# Editing a minibinder against a SAM-dependent methyltransferase

The site on this SAM-dependent methyltransferase posed a mixed chemical problem. Glycine-rich loops exposed polar backbone groups among arginines, acidic residues and a few leucines, and a binder covering such a surface has to make up for the hydrogen bonds to water that it displaces. All structures and binding outcomes here were computed, and none was measured.

Target sequence: MTVTNPVGAAPSEVPGAARQRVRLTPRLRAVLAAVPAADSVADIGAGGGQVALALRERGLEVIATELTEAGHALLPPELDRRCGDGLQGLVPGEVEGAVLAGLGGHSIIRILTRSPAVVASLAWLVLQPQQHSEALEQWLSDANYRVEQRSGVMERGRSYTVLRARPPA

Starting 71-residue minibinder: MDIDDIIEYLQDGDPDSEEYAEYAALAADYYRDYLARNGMTPEDLLEYARDNYDDYEQRFLYAVVDYIEAQ

Modelled complex:
């Protein structure tokens, strides 16, 4: 995927030499722009927490999840951090909406399929598939999600789709 | 098989599948060698990922530590 992964680009870089927060990329800024006015949100697979922190700064109550214990431990400590697979660590109704960004389209489908009670409680979803966006969009249609907003963003020569959707009633 | 293809698969593959386990083992071998060549520990990789990549690559590199430990 990226031309800068550790394998291809930078074997001699000194780990930990600069501990600066990575800037929000055009893709992640587009994700943030798709989040509606709300009081609460879960950021699923939050990575380094860039989206979660930006939403917290905007004034939302944010839950940030990571699948792995290592990723969970690296989330900024000021966030409500949860270690879990997708939406499985949430209680239905706990948040108004959820962000699933930077995940593969099939992974998003699996997450939504495995947690129907949580999904049914969400007022909105912001989805940004890293791969297989066509499969995700087809699945949303087949599953009767209402896509309310669709936008594109270019980043490093690649086009990404950002969707805001409402789960079926 | 190109490491970029392995990464791309693991980022969206089914973690419960036998194919995923095979690709995870290949990734573990590749990154174990990468860490050795660069004098890095798995903890160094986690910090490098946190400091240098966005959510997509961060999540993958965090998972690499799990792949290595599972072998």
């Amino acid at each position: 995927m990226t031309v800068t992964n550790p394998v291809g680009a930078a074997p001699s870089e000194v780990p930990g030499a600069a501990r600066q927060r990575v800037r929000l990329t055009p893709r992640l800024r587009a994700v943030l722009a798709a989040v509606p006015a709300a009081d609460s949100v879960a950021d699923i697979g939050a990575g380094g927490g860039q989206v979660a922190l930006a939403l917290r700064e905007r004034g939302l109550e944010v839950i940030a999840t990571e699948l792995t214990e290592a990723g969970h431990a690296l989330l900024p400590p000021e966030l409500d951090r949860r270690c879990g697979d997708g939406l499985q660590g949430l209680v239905p109704g706990e948040v108004e909406g959820a962000v699933l960004a930077g995940l593969g389209g099939h992974s998003i489908i699996r997450i939504l399929t495995r947690s129907p009670a949580v999904v049914a409680s969400l007022a909105w979803l912001v989805l940004q598939p890293q791969q297989h966006s066509e499969a995700l969009e087809q699945w949303l249609s087949d599953a009767n999600y209402r896509v309310e907003q669709r936008s594109g963003v270019m980043e490093r020569g690649r086009s990404y789709t950002v969707l805001r959707a409402r789960p079926p009633a | 098989m190109d490491i970029d293809d392995i990464i791309e698969y693991l980022q969206d593959g089914d973690p419960d599948s036998e194919e995923y386990a095979e690709y995870a083992a290949l990734a573990a071998d590749y990154y174990r060698d990468y860490l050795a060549r660069n004098g890095m520990t798995p903890e160094d990789l986690l910090e490098y990922a946190r400091d240098n990549y966005d959510d997509y690559e961060q999540r993958f590199l965090y998972a690499v530590v799990d792949y290595i430990e599972a072998q």

A script chose the edits, applying each set to the best design so far, called the baseline. Residues belong to the binder unless marked as the target's.

## Design 1: N38→F, L46→E, E57→Y

L46 rested against target A70 and L74, while N38 and E57 had no consistent partners. Predicted binding went down sharply, and the binder could not be placed reliably. A charge on that nonpolar patch may have been costly, but no edit was isolated.

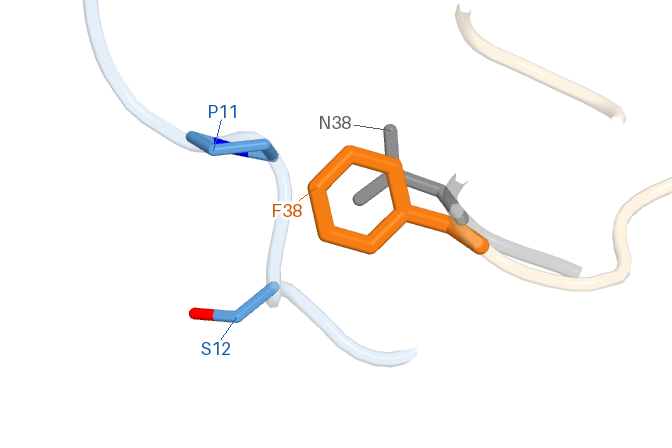
N38→F overlaid on the earlier pose near target P11 and S12, with the old side chain gray, the new one orange and target residues blue. Each close-up shows one of several predicted models, with close polar atoms joined by dashes; some don't hold up in repeat predictions, and the text doesn't count them.

## Design 2: G13→L, R50→L

The G13 backbone hydrogen-bonded to target R110, and R50 sat near the like-charged target R19. The edits seemed to help predicted binding, and this design became the baseline. L13 kept the backbone bond, and L50 met target L74. The binder shifted, bringing Q11 to target G104 and S107 while D12 lost some contacts. Trading repulsion for nonpolar contact plausibly contributed, although the edits were not separated.

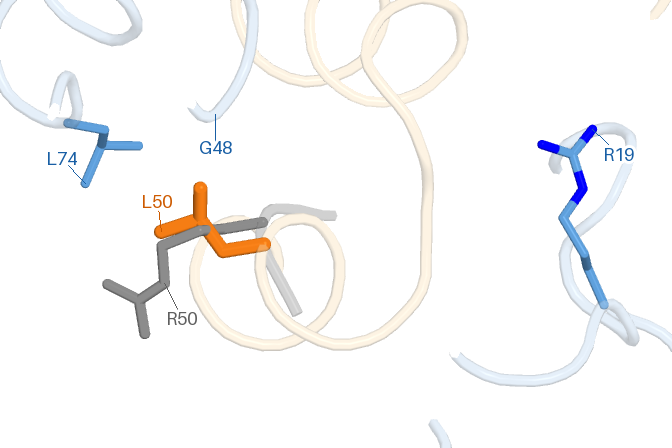
R50→L with target R19, G48 and L74.

## Design 3: Q11→N, D55→E, Y67→F

The Q11 backbone bonded to target G104 and S107, D55 formed a salt bridge with target R27 and touched target L28, and Y67 had no regular partner. Relative to the baseline, this was predicted to be a far poorer binder. No dependable placement emerged, leaving the cause open.

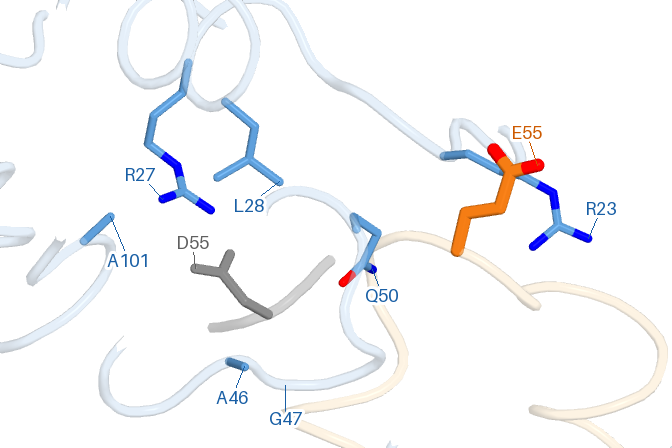
D55→E overlaid on the earlier pose near target R27, L28 and Q50.

## Design 4: R59→K, Y62→R

In helix 4, R59 hydrogen-bonded to the backbone of target G45, A101 and G102, and Y62 lay against target G47, E66, G71 and L74. Modelled binding fell steeply, with no trustworthy pose. Lysine may have been unable to reproduce arginine's spread of hydrogen bonds, or the aromatic ring may have been missed.

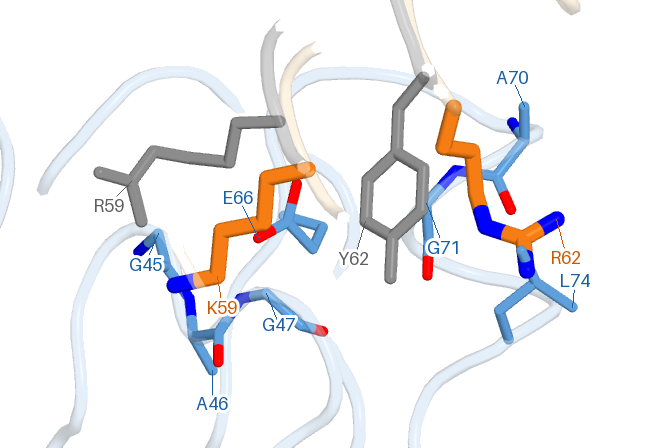
R59→K and Y62→R overlaid on the earlier pose near target G45, G47, E66 and L74.

## Design 5: D12→E, Y34→F, L45→I

D12 hydrogen-bonded to target H132 and the backbone of target G105, H106 and S107. Y34 touched target P6, and L45 had no lasting contact. The edits seemed to hurt predicted binding badly. E12 still reached that backbone, but the binder shifted, losing the contacts of E8 with target Q131 and R158 and of Q11 with target G104. F34 disengaged. The longer acid may have displaced helix 1, though it was not tested alone.

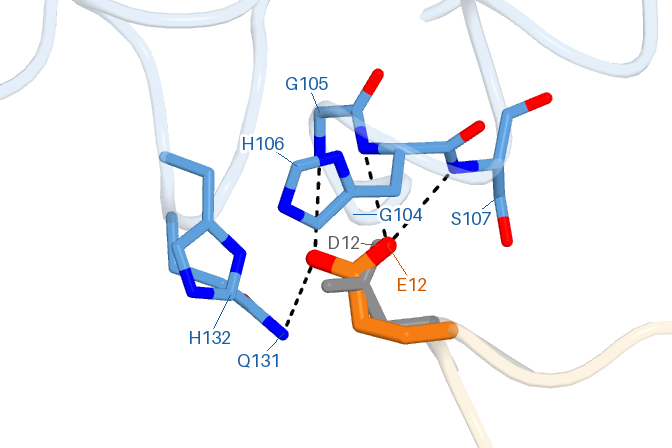
D12→E with target G105, H106, S107 and Q131.

## Design 6: D12→L

D12 met the target backbone at G105 to S107, the start of a helix. Leucine made a much poorer predicted binder than the baseline, with no reliable pose. Exposed NH groups at a helix start suit a carboxylate, and leucine probably left them unsatisfied.

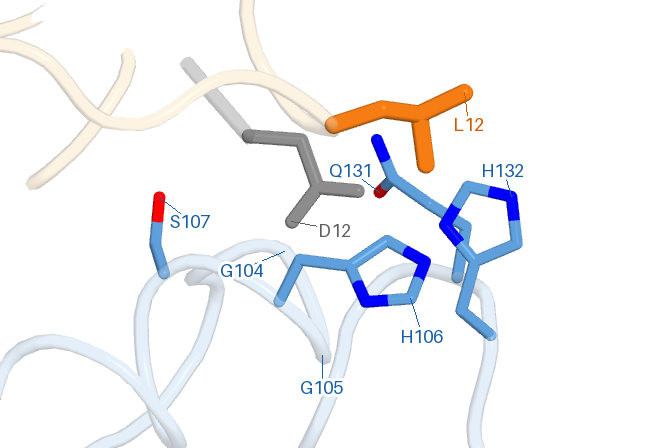
D12→L overlaid on the earlier pose near target G105, H106 and S107.

## Design 7: D54→S

Loop residue D54 paired with target R27 while lying near the acidic target E155. Computed binding dropped heavily, and the placement became uncertain. Losing the salt bridge likely outweighed any relief from repulsion.

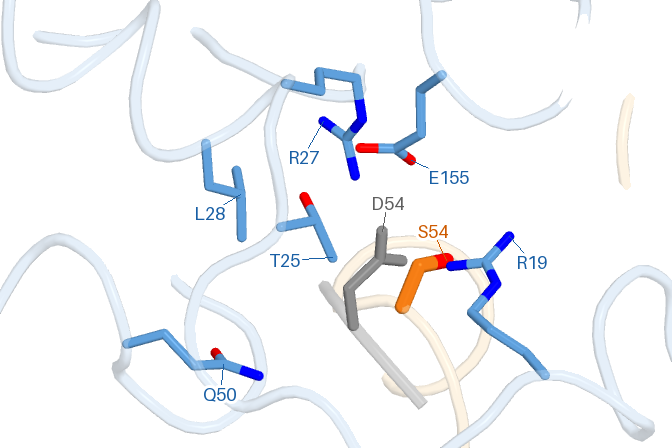
D54→S overlaid on the earlier pose near target T25, R27 and E155.

## Design 8: E8→D

In helix 1, E8 made a backbone hydrogen bond to target Q131 and a salt bridge with target R158. The edit seemed to help in the prediction and was carried forward. D8 kept the backbone bond but lost the bridge, so the contacts did not explain the gain.

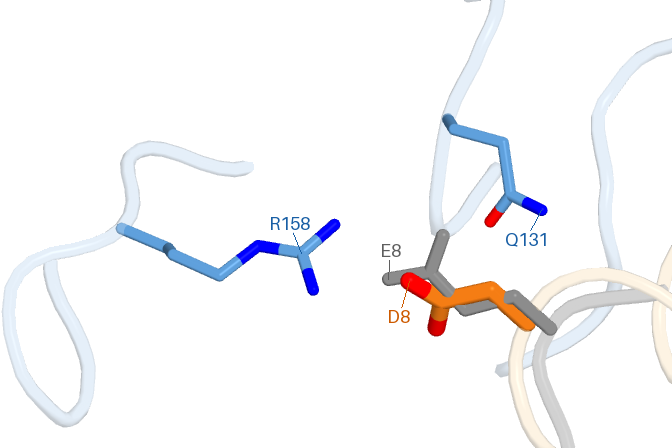
E8→D with target Q131 and R158.

## Design 9: D54→H, R59→T

D54 now bridged target R27 and R156, and R59 bonded to the backbone of target G45 and G102. Against the baseline, the edits gave a far weaker predicted binder that could not be positioned with confidence. Losing either the negative charge or arginine's reach could have been responsible.

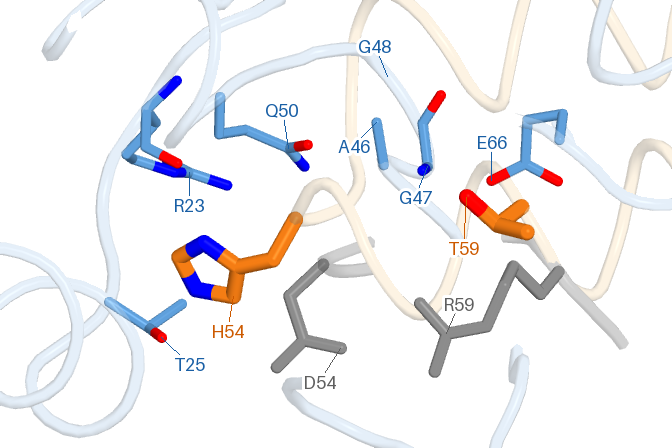
D54→H and R59→T overlaid on the earlier pose near target T25, G47 and E66.

## Design 10: E57→S

In helix 4, E57 touched target V7 and formed a salt bridge with target R156. Expected binding went far down. S57 only grazed target V7, suggesting that a short, neutral side chain could not replace the charge pair.

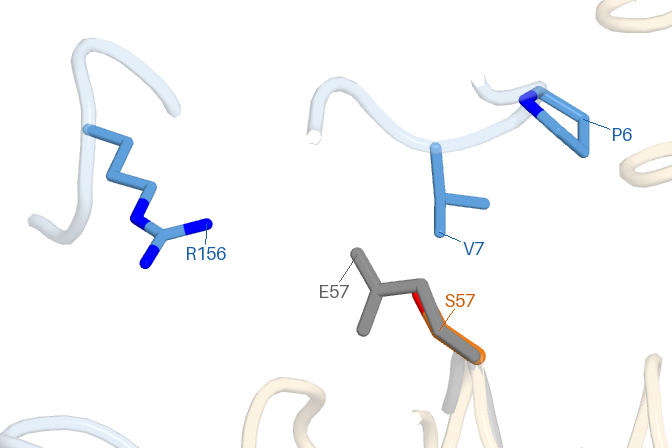
E57→S with target P6, V7 and R156.

## Design 11: L13→A, D51→E, E57→A

L13 brushed target S107 and R110, D51 lay against target R19, and E57 engaged target V7 and R156. Together the edits seemed to hurt modelled binding severely. A13 made a backbone bond to target R110, E51 skimmed the region around target R19, and A57 lost contact. The missing salt bridge was a plausible cause, as with E57→S.

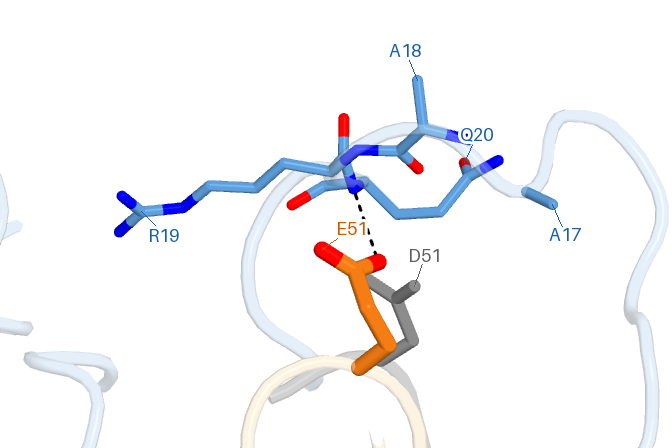
D51→E with target A17, A18, R19 and Q20.

## Design 12: Y34→F, Y53→P

Y34 touched target A10, while Y53 lay against target V7 and bonded to its backbone. The design was predicted to bind much less well than the baseline, and its pose was unresolved. Proline may have distorted the loop leading into D54, though Y34→F had also appeared in another poor design.

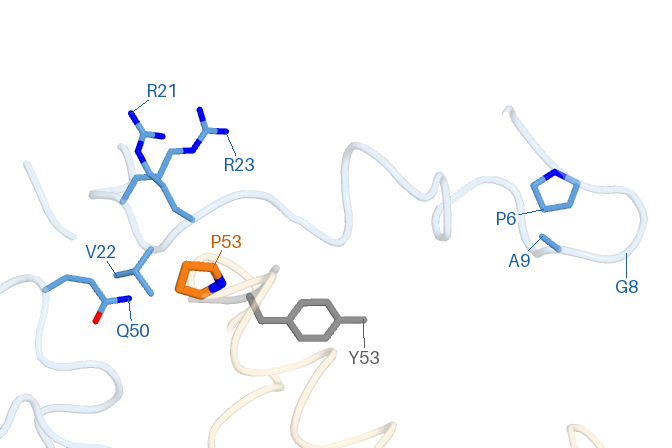
Y53→P overlaid on the earlier pose near target P6, G8 and V22.

## Design 13: D2→S, Q58→L

D2 had no stable contact, and Q58 hydrogen-bonded to target Q50 and the target G48 backbone. Predicted binding stayed about level, so the baseline was retained. S2 grazed target V3, and L58 settled against target G47, perhaps offsetting the lost hydrogen bonds.

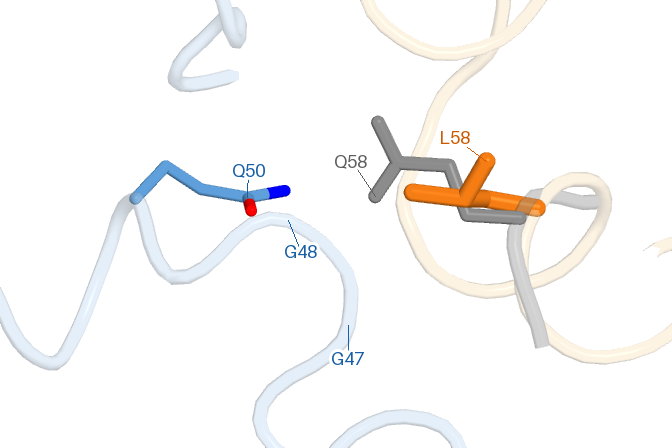
Q58→L with target G47, G48 and Q50.

## Design 14: D4→E, Q11→N, D51→E

D4 brushed target T4 and N5, the Q11 backbone bonded to target G104 and S107, and D51 touched target R19. The edits seemed to help computed binding, and all were kept. N11 retained the backbone bonds, added hydrogen bonds to target Q131 and the target G102 backbone, and contacted target L103. E4 and E51 made little or no contact. The shorter amide may have fitted this loop better, but it was not isolated, and it had also been present in the much poorer design 3.

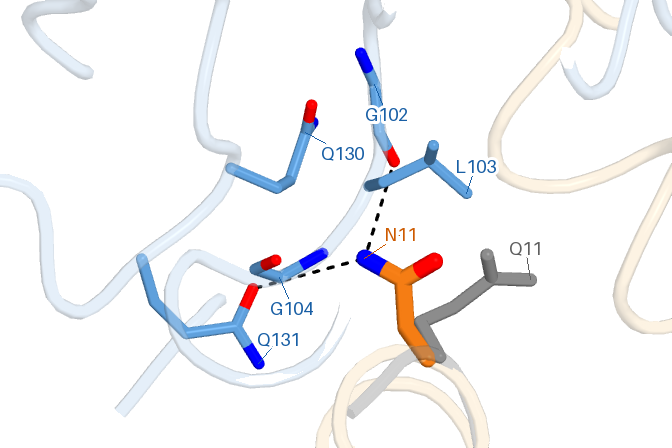
Q11→N with target G102, L103, G104 and Q131.

## Design 15: E57→S

In the new baseline, E57 still paired with target R156. Serine again made a far poorer predicted binder. S57 found no consistent partner, the binder shifted, and L13 lost its bond to target R110. The salt bridge probably helped hold the binder's orientation.

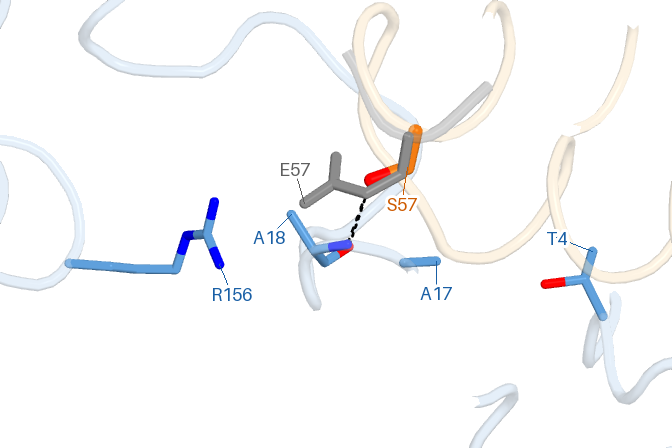
E57→S with target T4, A17, A18 and R156.

## Design 16: A21→R, D54→V

A21 had no regular contact, while D54 hydrogen-bonded to target T25 and paired with target R27. Predicted binding fell sharply, and no convincing pose remained. Valine can make neither interaction, a likely cause given D54→S, though R21 may have contributed.

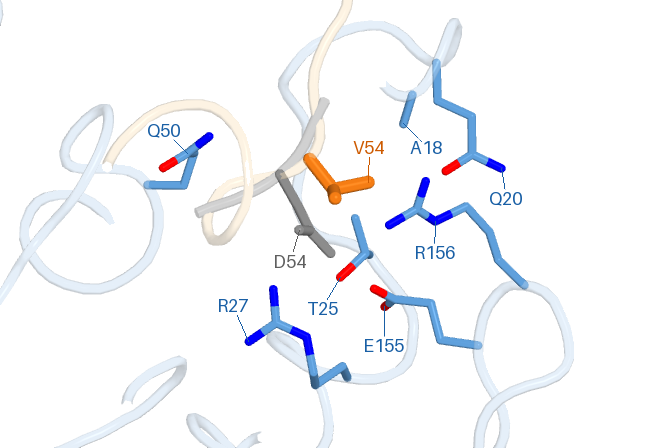
D54→V overlaid on the earlier pose near target T25, R27 and R156.

## The resulting binder

Design 14 was the best overall, carrying D4→E, E8→D, Q11→N, G13→L, R50→L and D51→E. It was predicted to bind far better than the start, with a confidently modelled interface.

Final sequence: MDIEDIIDYLNDLDPDSEEYAEYAALAADYYRDYLARNGMTPEDLLEYALENYDDYEQRFLYAVVDYIEAQ

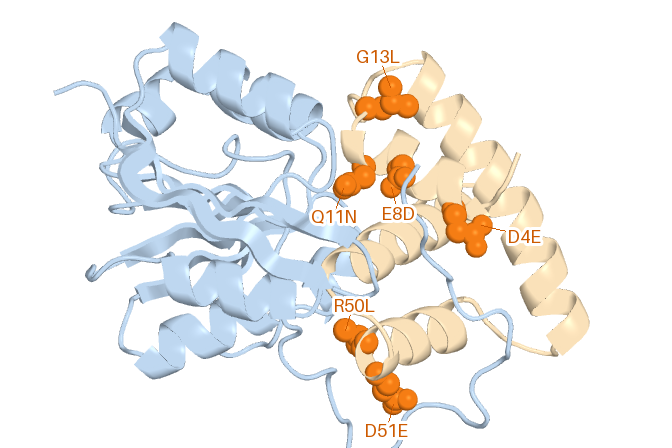
The final complex, with the target pale blue, the binder pale orange and side chains that differ from the start as orange spheres.

## What the target wanted from a binder

The predictions most clearly favored acids at positions tested by single edits: aspartate at 12 for the target G105 to S107 backbone, aspartate at 54 for target R27, and glutamate at 57 for target R156. Combined edits gave weaker support for keeping acidic D55 near target R27, arginine at 59 among the target's backbone groups, and tyrosines at 34, 53 and 62.

The favored designs also had aspartate at 8 and, alongside other edits, a short amide at 11 and leucine at 50 beside target L74. Position 58 appeared to tolerate leucine.

The predictions argued against removing the acids at 12, 54 or 57. They also suggested caution with swaps that preserve charge but alter reach or shape, since D12→E, D55→E and R59→K each appeared in a far poorer design.